# Nanobody variants against an alphaproteobacterial histidine kinase

The target is a histidine kinase from Alphaproteobacteria.

Target sequence, possibly a single domain: MYVTVHIVEDDFGVSDALSILVEGMGHEAVVYPDAESFFEGEPPVSGDLVIVDLGLPGVSGAQVVRWLGEFRDPPKVIVISGQPGNRLREMLSGINPFAFLRKPLSEEELAPYL

Starting nanobody (VHH), numbered sequentially along the chain: QVQLQESGGGLVQAGGSLRLSCAASGFTFKVRLDGWYRQAPGKEREFVAWIYPKGGTIYADSVKGRFTISRDNAKNTVYLQMNSLKPEDTAVYYCARLLVSSTGMIEYWGQGTQVTVSS

Predicted complex (target, then binder):
Amino acid sequence: MYVTVHIVEDDFGVSDALSILVEGMGHEAVVYPDAESFFEGEPPVSGDLVIVDLGLPGVSGAQVVRWLGEFRDPPKVIVISGQPGNRLREMLSGINPFAFLRKPLSEEELAPYL
Amino acid sequence: QVQLQESGGGLVQAGGSLRLSCAASGFTFKVRLDGWYRQAPGKEREFVAWIYPKGGTIYADSVKGRFTISRDNAKNTVYLQMNSLKPEDTAVYYCARLLVSSTGMIEYWGQGTQVTVSS
């Protein structure tokens, strides 16, 4: 059993691709289509990785990241986005993720964080 | 209006125990997380514990094994059992509630209850 990767992403194509990628790298993937689902699930532990799309409908990915950052020993949080760079600075205001990656992701981009 | 009210704080000798309660009024949500934070004078507020909707818990390392968060859904009340108390646990303790829906995420806070642990 390896790192559990929690994927919070409303786009099925993206979450499915990420799941395949993560599992192909030897880790367990758990997908949540929205923030409500994520918070209804089991709490991530400090060794886990959380991938959050900034563009979630309803509860934004930034709100999820901000809340996770309140823990003293939080899970590592990677933020993903398909947004253009000029909007990105605004969306990242007030959050401090472990990393930020643009969609679409590749194994090369994700591997350093697993 | 949603209100959270803590009780059970007080003065206790090192090594003693206290049980904090947090009673909620005025609302119910499907996805609800409950937790405790604390703030000592001159320090930042720090996380203590959360309990997730299905009962999973997380704790700050400084309180693991000594503190236990629990919930009584029938009474809409959250508890923090604090055992083996140390002077370093002296703080104002706040309960918090996170309500999550498909359209919003709202965090509510109590007014706090003082816990003082004497040596």

All structures and binding effects described here come from computation rather than measurement.

## Round 1: G104I

The CDR3 substitution G104I gives a nanobody predicted to bind better than the starting design. Glycine only grazes target V59, and isoleucine does the same, so direct packing does not explain the gain. Nearby, binder S102 acquires a backbone hydrogen bond to target E36. Replacing flexible glycine with a branched residue may hold the loop in a shape that favors this bond. G104I is carried forward, and the variant becomes the current lead.

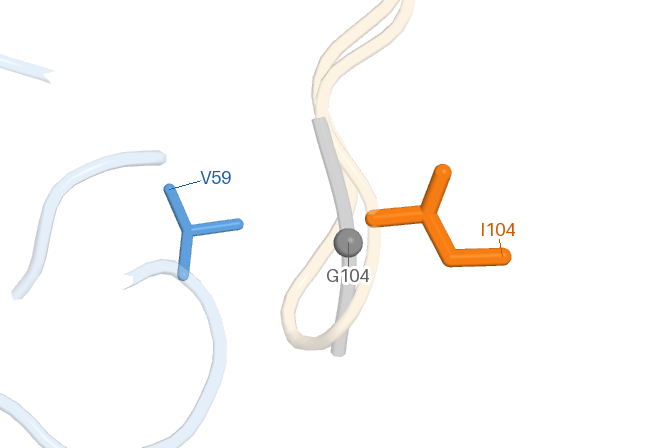
G104I beside target V59, with the old residue in gray, the new side chain in orange and the target in blue. Throughout, dashed lines are the polar contacts of just the one model drawn; a bond that most other predictions lack is treated as absent in the text.

## Round 2: I58F+S101H

Owing to I58F+S101H, the complex is predicted to weaken greatly relative to the current lead. Before the change, CDR2 residue I58 rests against target P43, and CDR3 residue S101 lightly contacts target E36 and V59. The variant cannot be placed reliably on the target, so its contacts are unknown. Either new ring might crowd the interface, but the pairing leaves their separate effects unresolved. Neither substitution is kept.

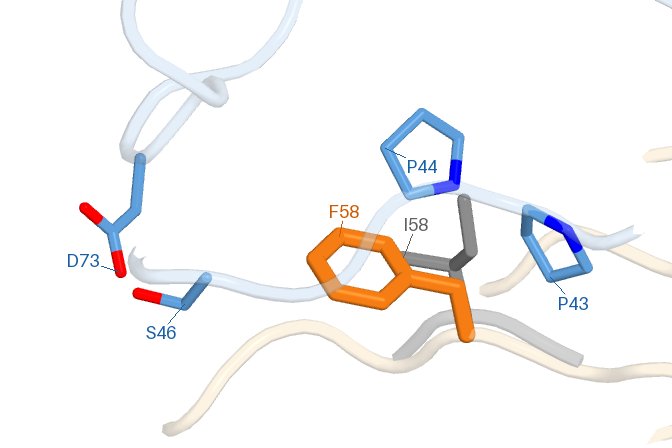
I58F laid onto the earlier design's pose, near target P43, P44, S46 and D73.

## Round 3: Y52D

For the Y52D variant, predicted binding to the target deteriorates sharply. In the current lead, this CDR2 tyrosine lies against target loop residues E42 and P43; with aspartate, no dependable bound arrangement emerges. The substitution removes a broad aromatic surface, well suited to lying on proline, and brings a negative charge close to a glutamate. Both lost packing and repulsion plausibly contribute. The binder retains Y52.

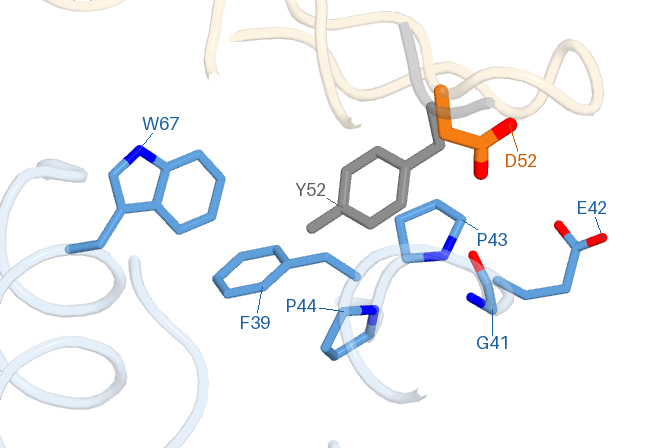
Y52D superimposed on the earlier design's pose, with target F39, G41, E42, P43, P44 and W67.

## Round 4: V31P+P53N

V31P+P53N yields what is expected to be a far worse binder than the current lead. Binder V31 in CDR1 packs against target helix residues E36, F39 and E40, and binder P53 in CDR2 also meets target F39 and E40. The variant's position on the target is uncertain. Proline could distort CDR1, while asparagine puts a polar, more flexible residue in place of a rigid nonpolar ring. Either could disturb this shared patch, and the pair is discarded.

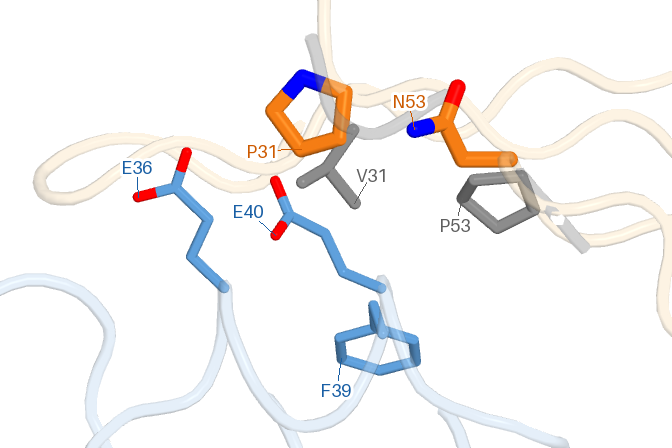
V31P+P53N beside target E36, F39 and E40.

## Round 5: T103Y

With T103Y, the modelled complex stays about as strong as before. The CDR3 threonine only skims target G58 and V59, whereas tyrosine settles against target G58. At the same time, binder S102 loses its backbone hydrogen bond to target E36. The added packing and the lost bond may roughly cancel, illustrating how a larger side chain can gain contact without a net benefit. The current lead keeps T103.

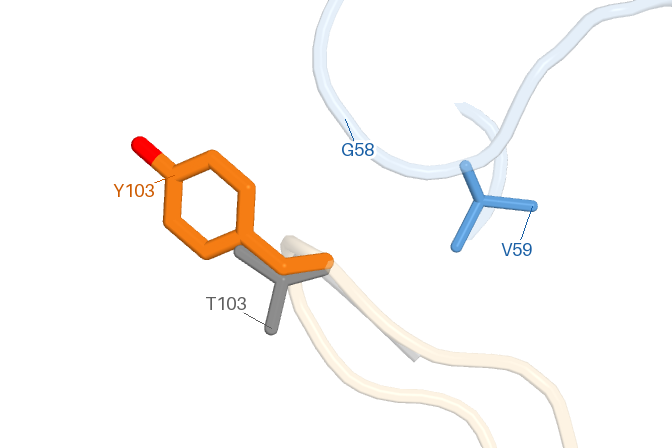
T103Y next to target G58 and V59.

## Round 6: P53L+S101R

For the P53L+S101R variant, computed binding falls far below that of the current lead. The original CDR2 proline sits against target F39 and E40, and the CDR3 serine makes marginal contact with target E36 and V59. No trustworthy binding geometry is found after the change. Arginine might seem suited to the nearby glutamate, but any attraction is apparently insufficient in this combination. Binder positions 53 and 101 have each been altered only alongside another, so neither can be blamed individually. Both stay unchanged.

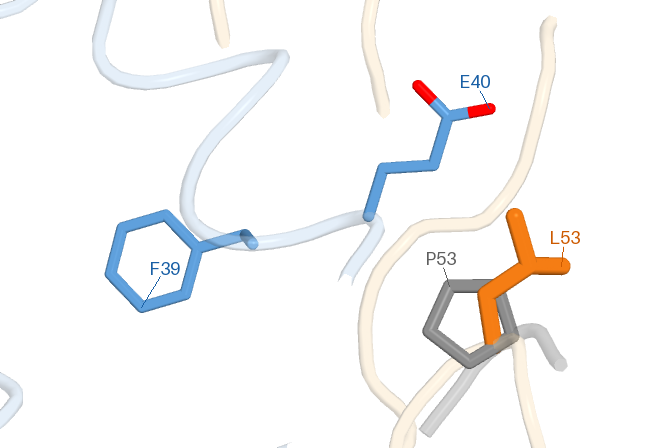
P53L beside target F39 and E40.

## Round 7: L33Y

The CDR1 substitution L33Y is predicted to make a much poorer binder. Leucine contacts target F39 and W67, aromatic residues from separate helical stretches, while the tyrosine variant has no reliable bound structure. Aromatic neighbors do not necessarily welcome another ring. Tyrosine is longer and more rigid than leucine and carries a polar hydroxyl, so it may fit this nonpolar site badly. L33 remains in the current lead.

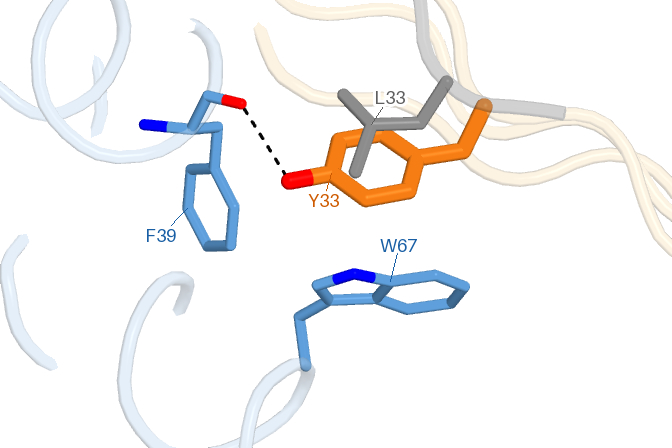
L33Y with target F39 and W67.

## Round 8: V31M

Owing to V31M, the modelled complex weakens substantially. Methionine at this CDR1 position touches the same target residues as valine, namely E36, F39 and E40. The visible difference lies next door, where binder K30 loses its salt bridge with target E40. The longer side chain may shift the loop enough to separate the charges, although that link is an inference. Preserving a residue's partners does not guarantee preserving its fit, and the binder keeps V31.

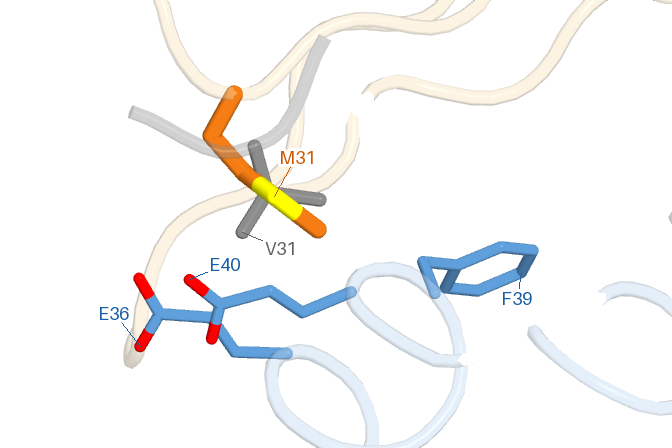
V31M against target E36, F39 and E40.

## Round 9: L33N

For the L33N variant, binding is expected to deteriorate severely. Leucine's packing against target F39 and W67 gives way to a complex that cannot be modelled with confidence. Asparagine is close to leucine in size, but its amide is costly to bury without hydrogen-bond partners. Together with L33Y, this suggests that the CDR1 site needs both moderate size and nonpolar character. The current lead is unchanged.

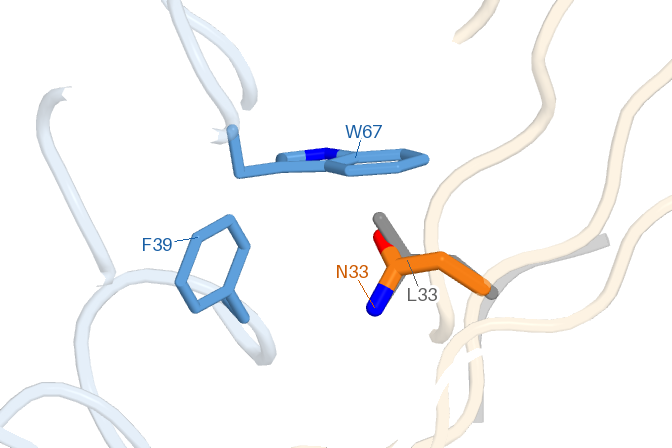
L33N beside target F39 and W67.

## Round 10: I58R

I58R produces a variant predicted to bind worse than the current lead. The CDR2 isoleucine leans on target P43, whereas arginine hydrogen-bonds to the backbone of target P44 and lies against target V45. Binder Y52 also loses its packing with target E42. The new contacts apparently fail to repay the lost ones, perhaps because a long, charged side chain is costly to immobilize and partly strip of water. The binder retains I58.

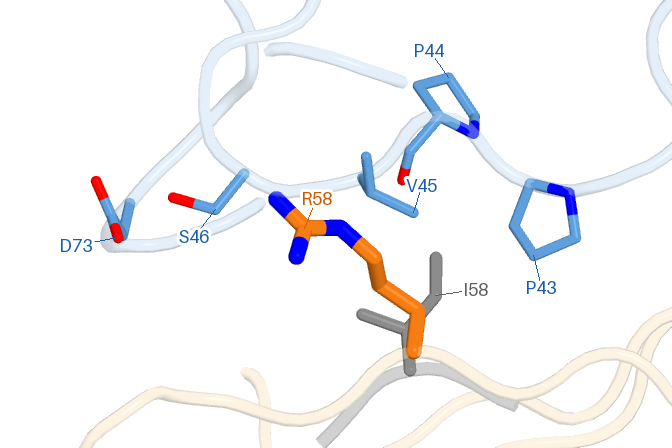
I58R near target P43, P44, V45, S46 and D73.

## Round 11: G56V+M105S

Owing to G56V+M105S, the complex is computed to become far weaker. In CDR2, glycine only brushes target E42 and P43, and valine makes firmer contact with that proline. In CDR3, methionine spans target F39, V59, Q63 and W67, of which serine reaches only V59. Binder Y52 also comes away from target E42. The loss of methionine's broad nonpolar contact is a likely cause, but this round does not separate it from the effect of valine. Neither substitution is carried forward.

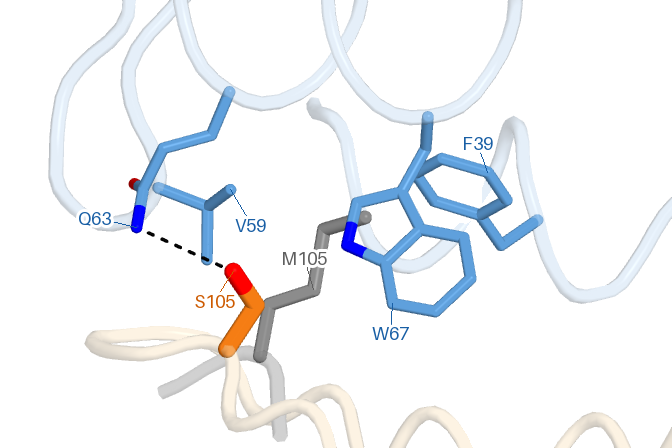
M105S among target F39, V59, Q63 and W67.

## Round 12: R32H+S102K

R32H+S102K gives what is expected to be a better binder. CDR1 position 32 has no persistent target contact as either arginine or histidine. In CDR3, serine offers a backbone hydrogen bond to target E36, whereas lysine forms salt bridges with target D34 and E36 and packs along the latter. Its backbone also hydrogen-bonds to that of target V59, and binder Y52 gains contact with target F39.

Pairing a positive charge with this acidic patch is the most evident explanation, although an indirect contribution from R32H cannot be excluded. Both substitutions join G104I in the current lead.

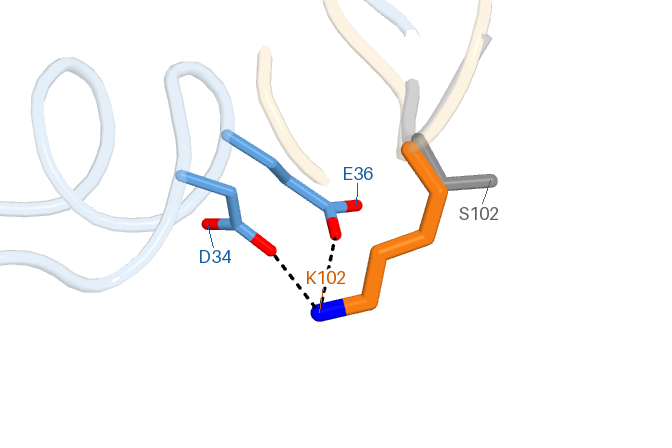
S102K beside target D34 and E36.

## Round 13: M105T

For the M105T variant, predicted binding drops steeply from the current lead. Threonine makes no lasting contact where the CDR3 methionine touches target F39, V59, Q63 and W67. The surrounding interface also rearranges. Binder K30 loses its salt bridge to target E40, binder Y37 its hydrogen bond to target E70, and binder Y52 its packing with target E42.

New hydrogen bonds run from binder Y52 to target W67 and, through a backbone contact, from binder K102 to target Q63, while binder I104 meets target F39. These evidently do not compensate. Consistent with round 11, a short polar side chain seems unable to replace methionine's nonpolar reach. The binder keeps M105.

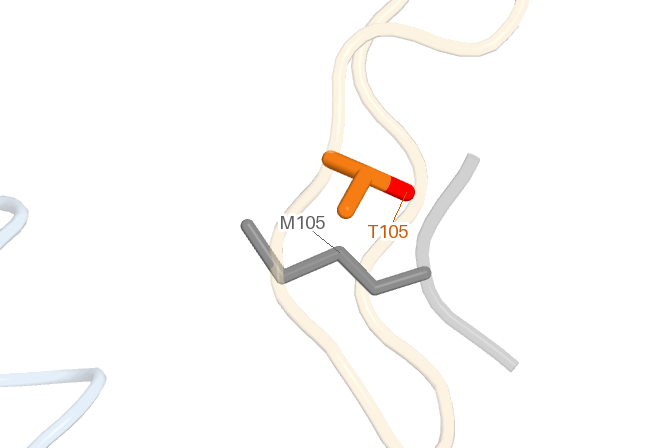
M105T with the old binder laid onto the new pose and no target residue close enough to be drawn.

## Round 14: V100F+K102Y

The CDR3 pair V100F+K102Y is predicted to give a far weaker binder. In the current lead, V100 fits against target A35, E36 and F39, while binder K102 pairs with target D34 and E36 and shares a backbone hydrogen bond with target V59. The variant adopts no convincing bound position. Phenylalanine may be too bulky against the helix, and tyrosine lacks the charge needed for the salt bridges. Their shares of the loss are unknown, and both are dropped.

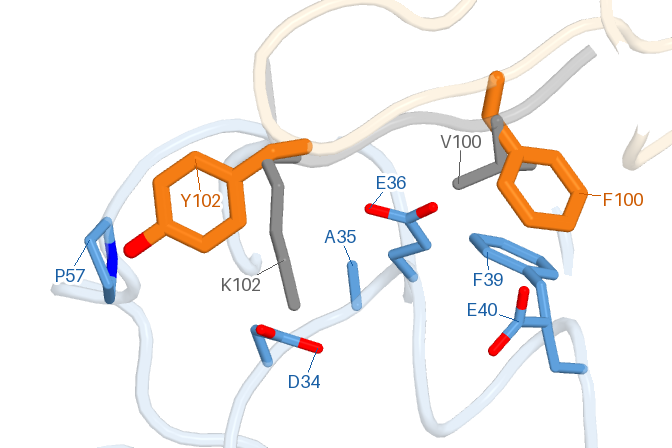
V100F+K102Y with target D34, A35, E36, F39, E40 and P57.

## Round 15: L98T

Owing to L98T, the complex is expected to weaken. The CDR3 leucine contacts both target F39 and W67. Threonine still packs against the tryptophan and adds a hydrogen bond to it, but no longer reaches the phenylalanine. Binder Y52 also gains contact with target W67. Nonpolar coverage of both rings therefore appears more valuable than an extra polar bond to one of them. L98 stays in the current lead.

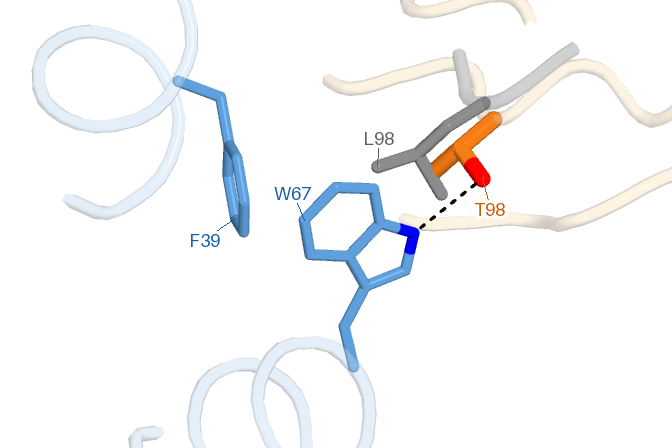
L98T beside target F39 and W67.

## Round 16: W50L

For the W50L variant, predicted binding to the target improves. The CDR2 tryptophan lies against target W67 and F71, whereas leucine contacts target W67 and R72. Framework contacts change with it: binder Y37 exchanges its hydrogen bond to target E70 for one to the backbone of target F71, and also packs against that residue. Binder F47 moves from target F71 to R72, and binder Y52 loses contact with target F39. The smaller side chain may let this target loop settle more favorably against the framework. W50L is carried forward.

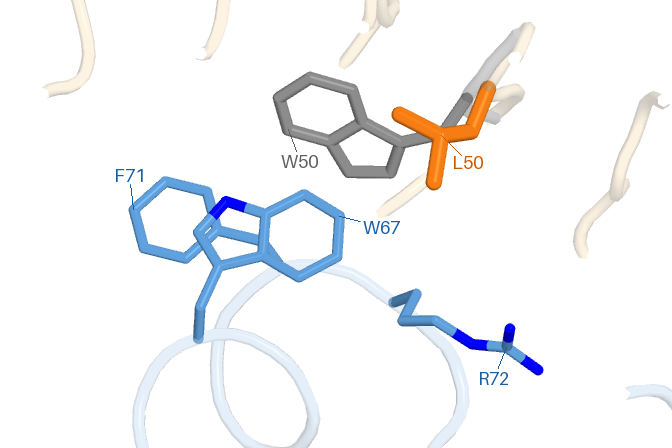
W50L with target W67, F71 and R72.

## The overall best design and what the predictions favor

The best design is R32H+W50L+S102K+G104I. It is predicted to bind far better than the starting nanobody, and its interface is modelled with confidence.

Final sequence: QVQLQESGGGLVQAGGSLRLSCAASGFTFKVHLDGWYRQAPGKEREFVALIYPKGGTIYADSVKGRFTISRDNAKNTVYLQMNSLKPEDTAVYYCARLLVSKTIMIEYWGQGTQVTVSS

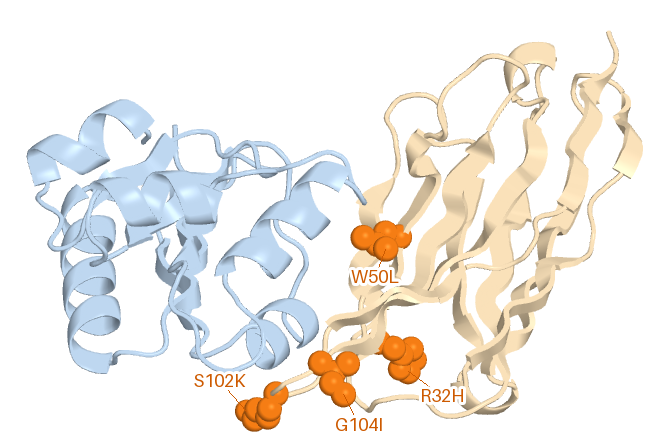
The whole final complex, with the target in pale blue, the binder in pale orange and side chains that differ from the start as orange spheres.

The predictions favor an aliphatic core over target F39 and W67, supplied by binder L33, L98 and the long, flexible M105. Compact binder residues V31, P53 and V100 cover the helix around target F39, while binder Y52 and I58 provide aromatic and branched nonpolar surfaces for target P43. At the edges, the favored design has a positive charge at binder position 102 facing target D34 and E36, and isoleucine rather than glycine at binder position 104. Leucine is preferred to tryptophan at binder position 50, with framework Y37, F47 and W109 engaging the target loop from F71 to D73.

The predictions disfavor short polar residues at binder positions 33, 98 and 105, tyrosine at 33, methionine at 31, aspartate at 52 and arginine at 58. Added bulk at binder positions 53, 100 and 101 also warrants caution, although that evidence comes only from paired substitutions. Overall, they favor keeping the nonpolar core closely fitted and adding polar contacts around it without sacrificing that packing.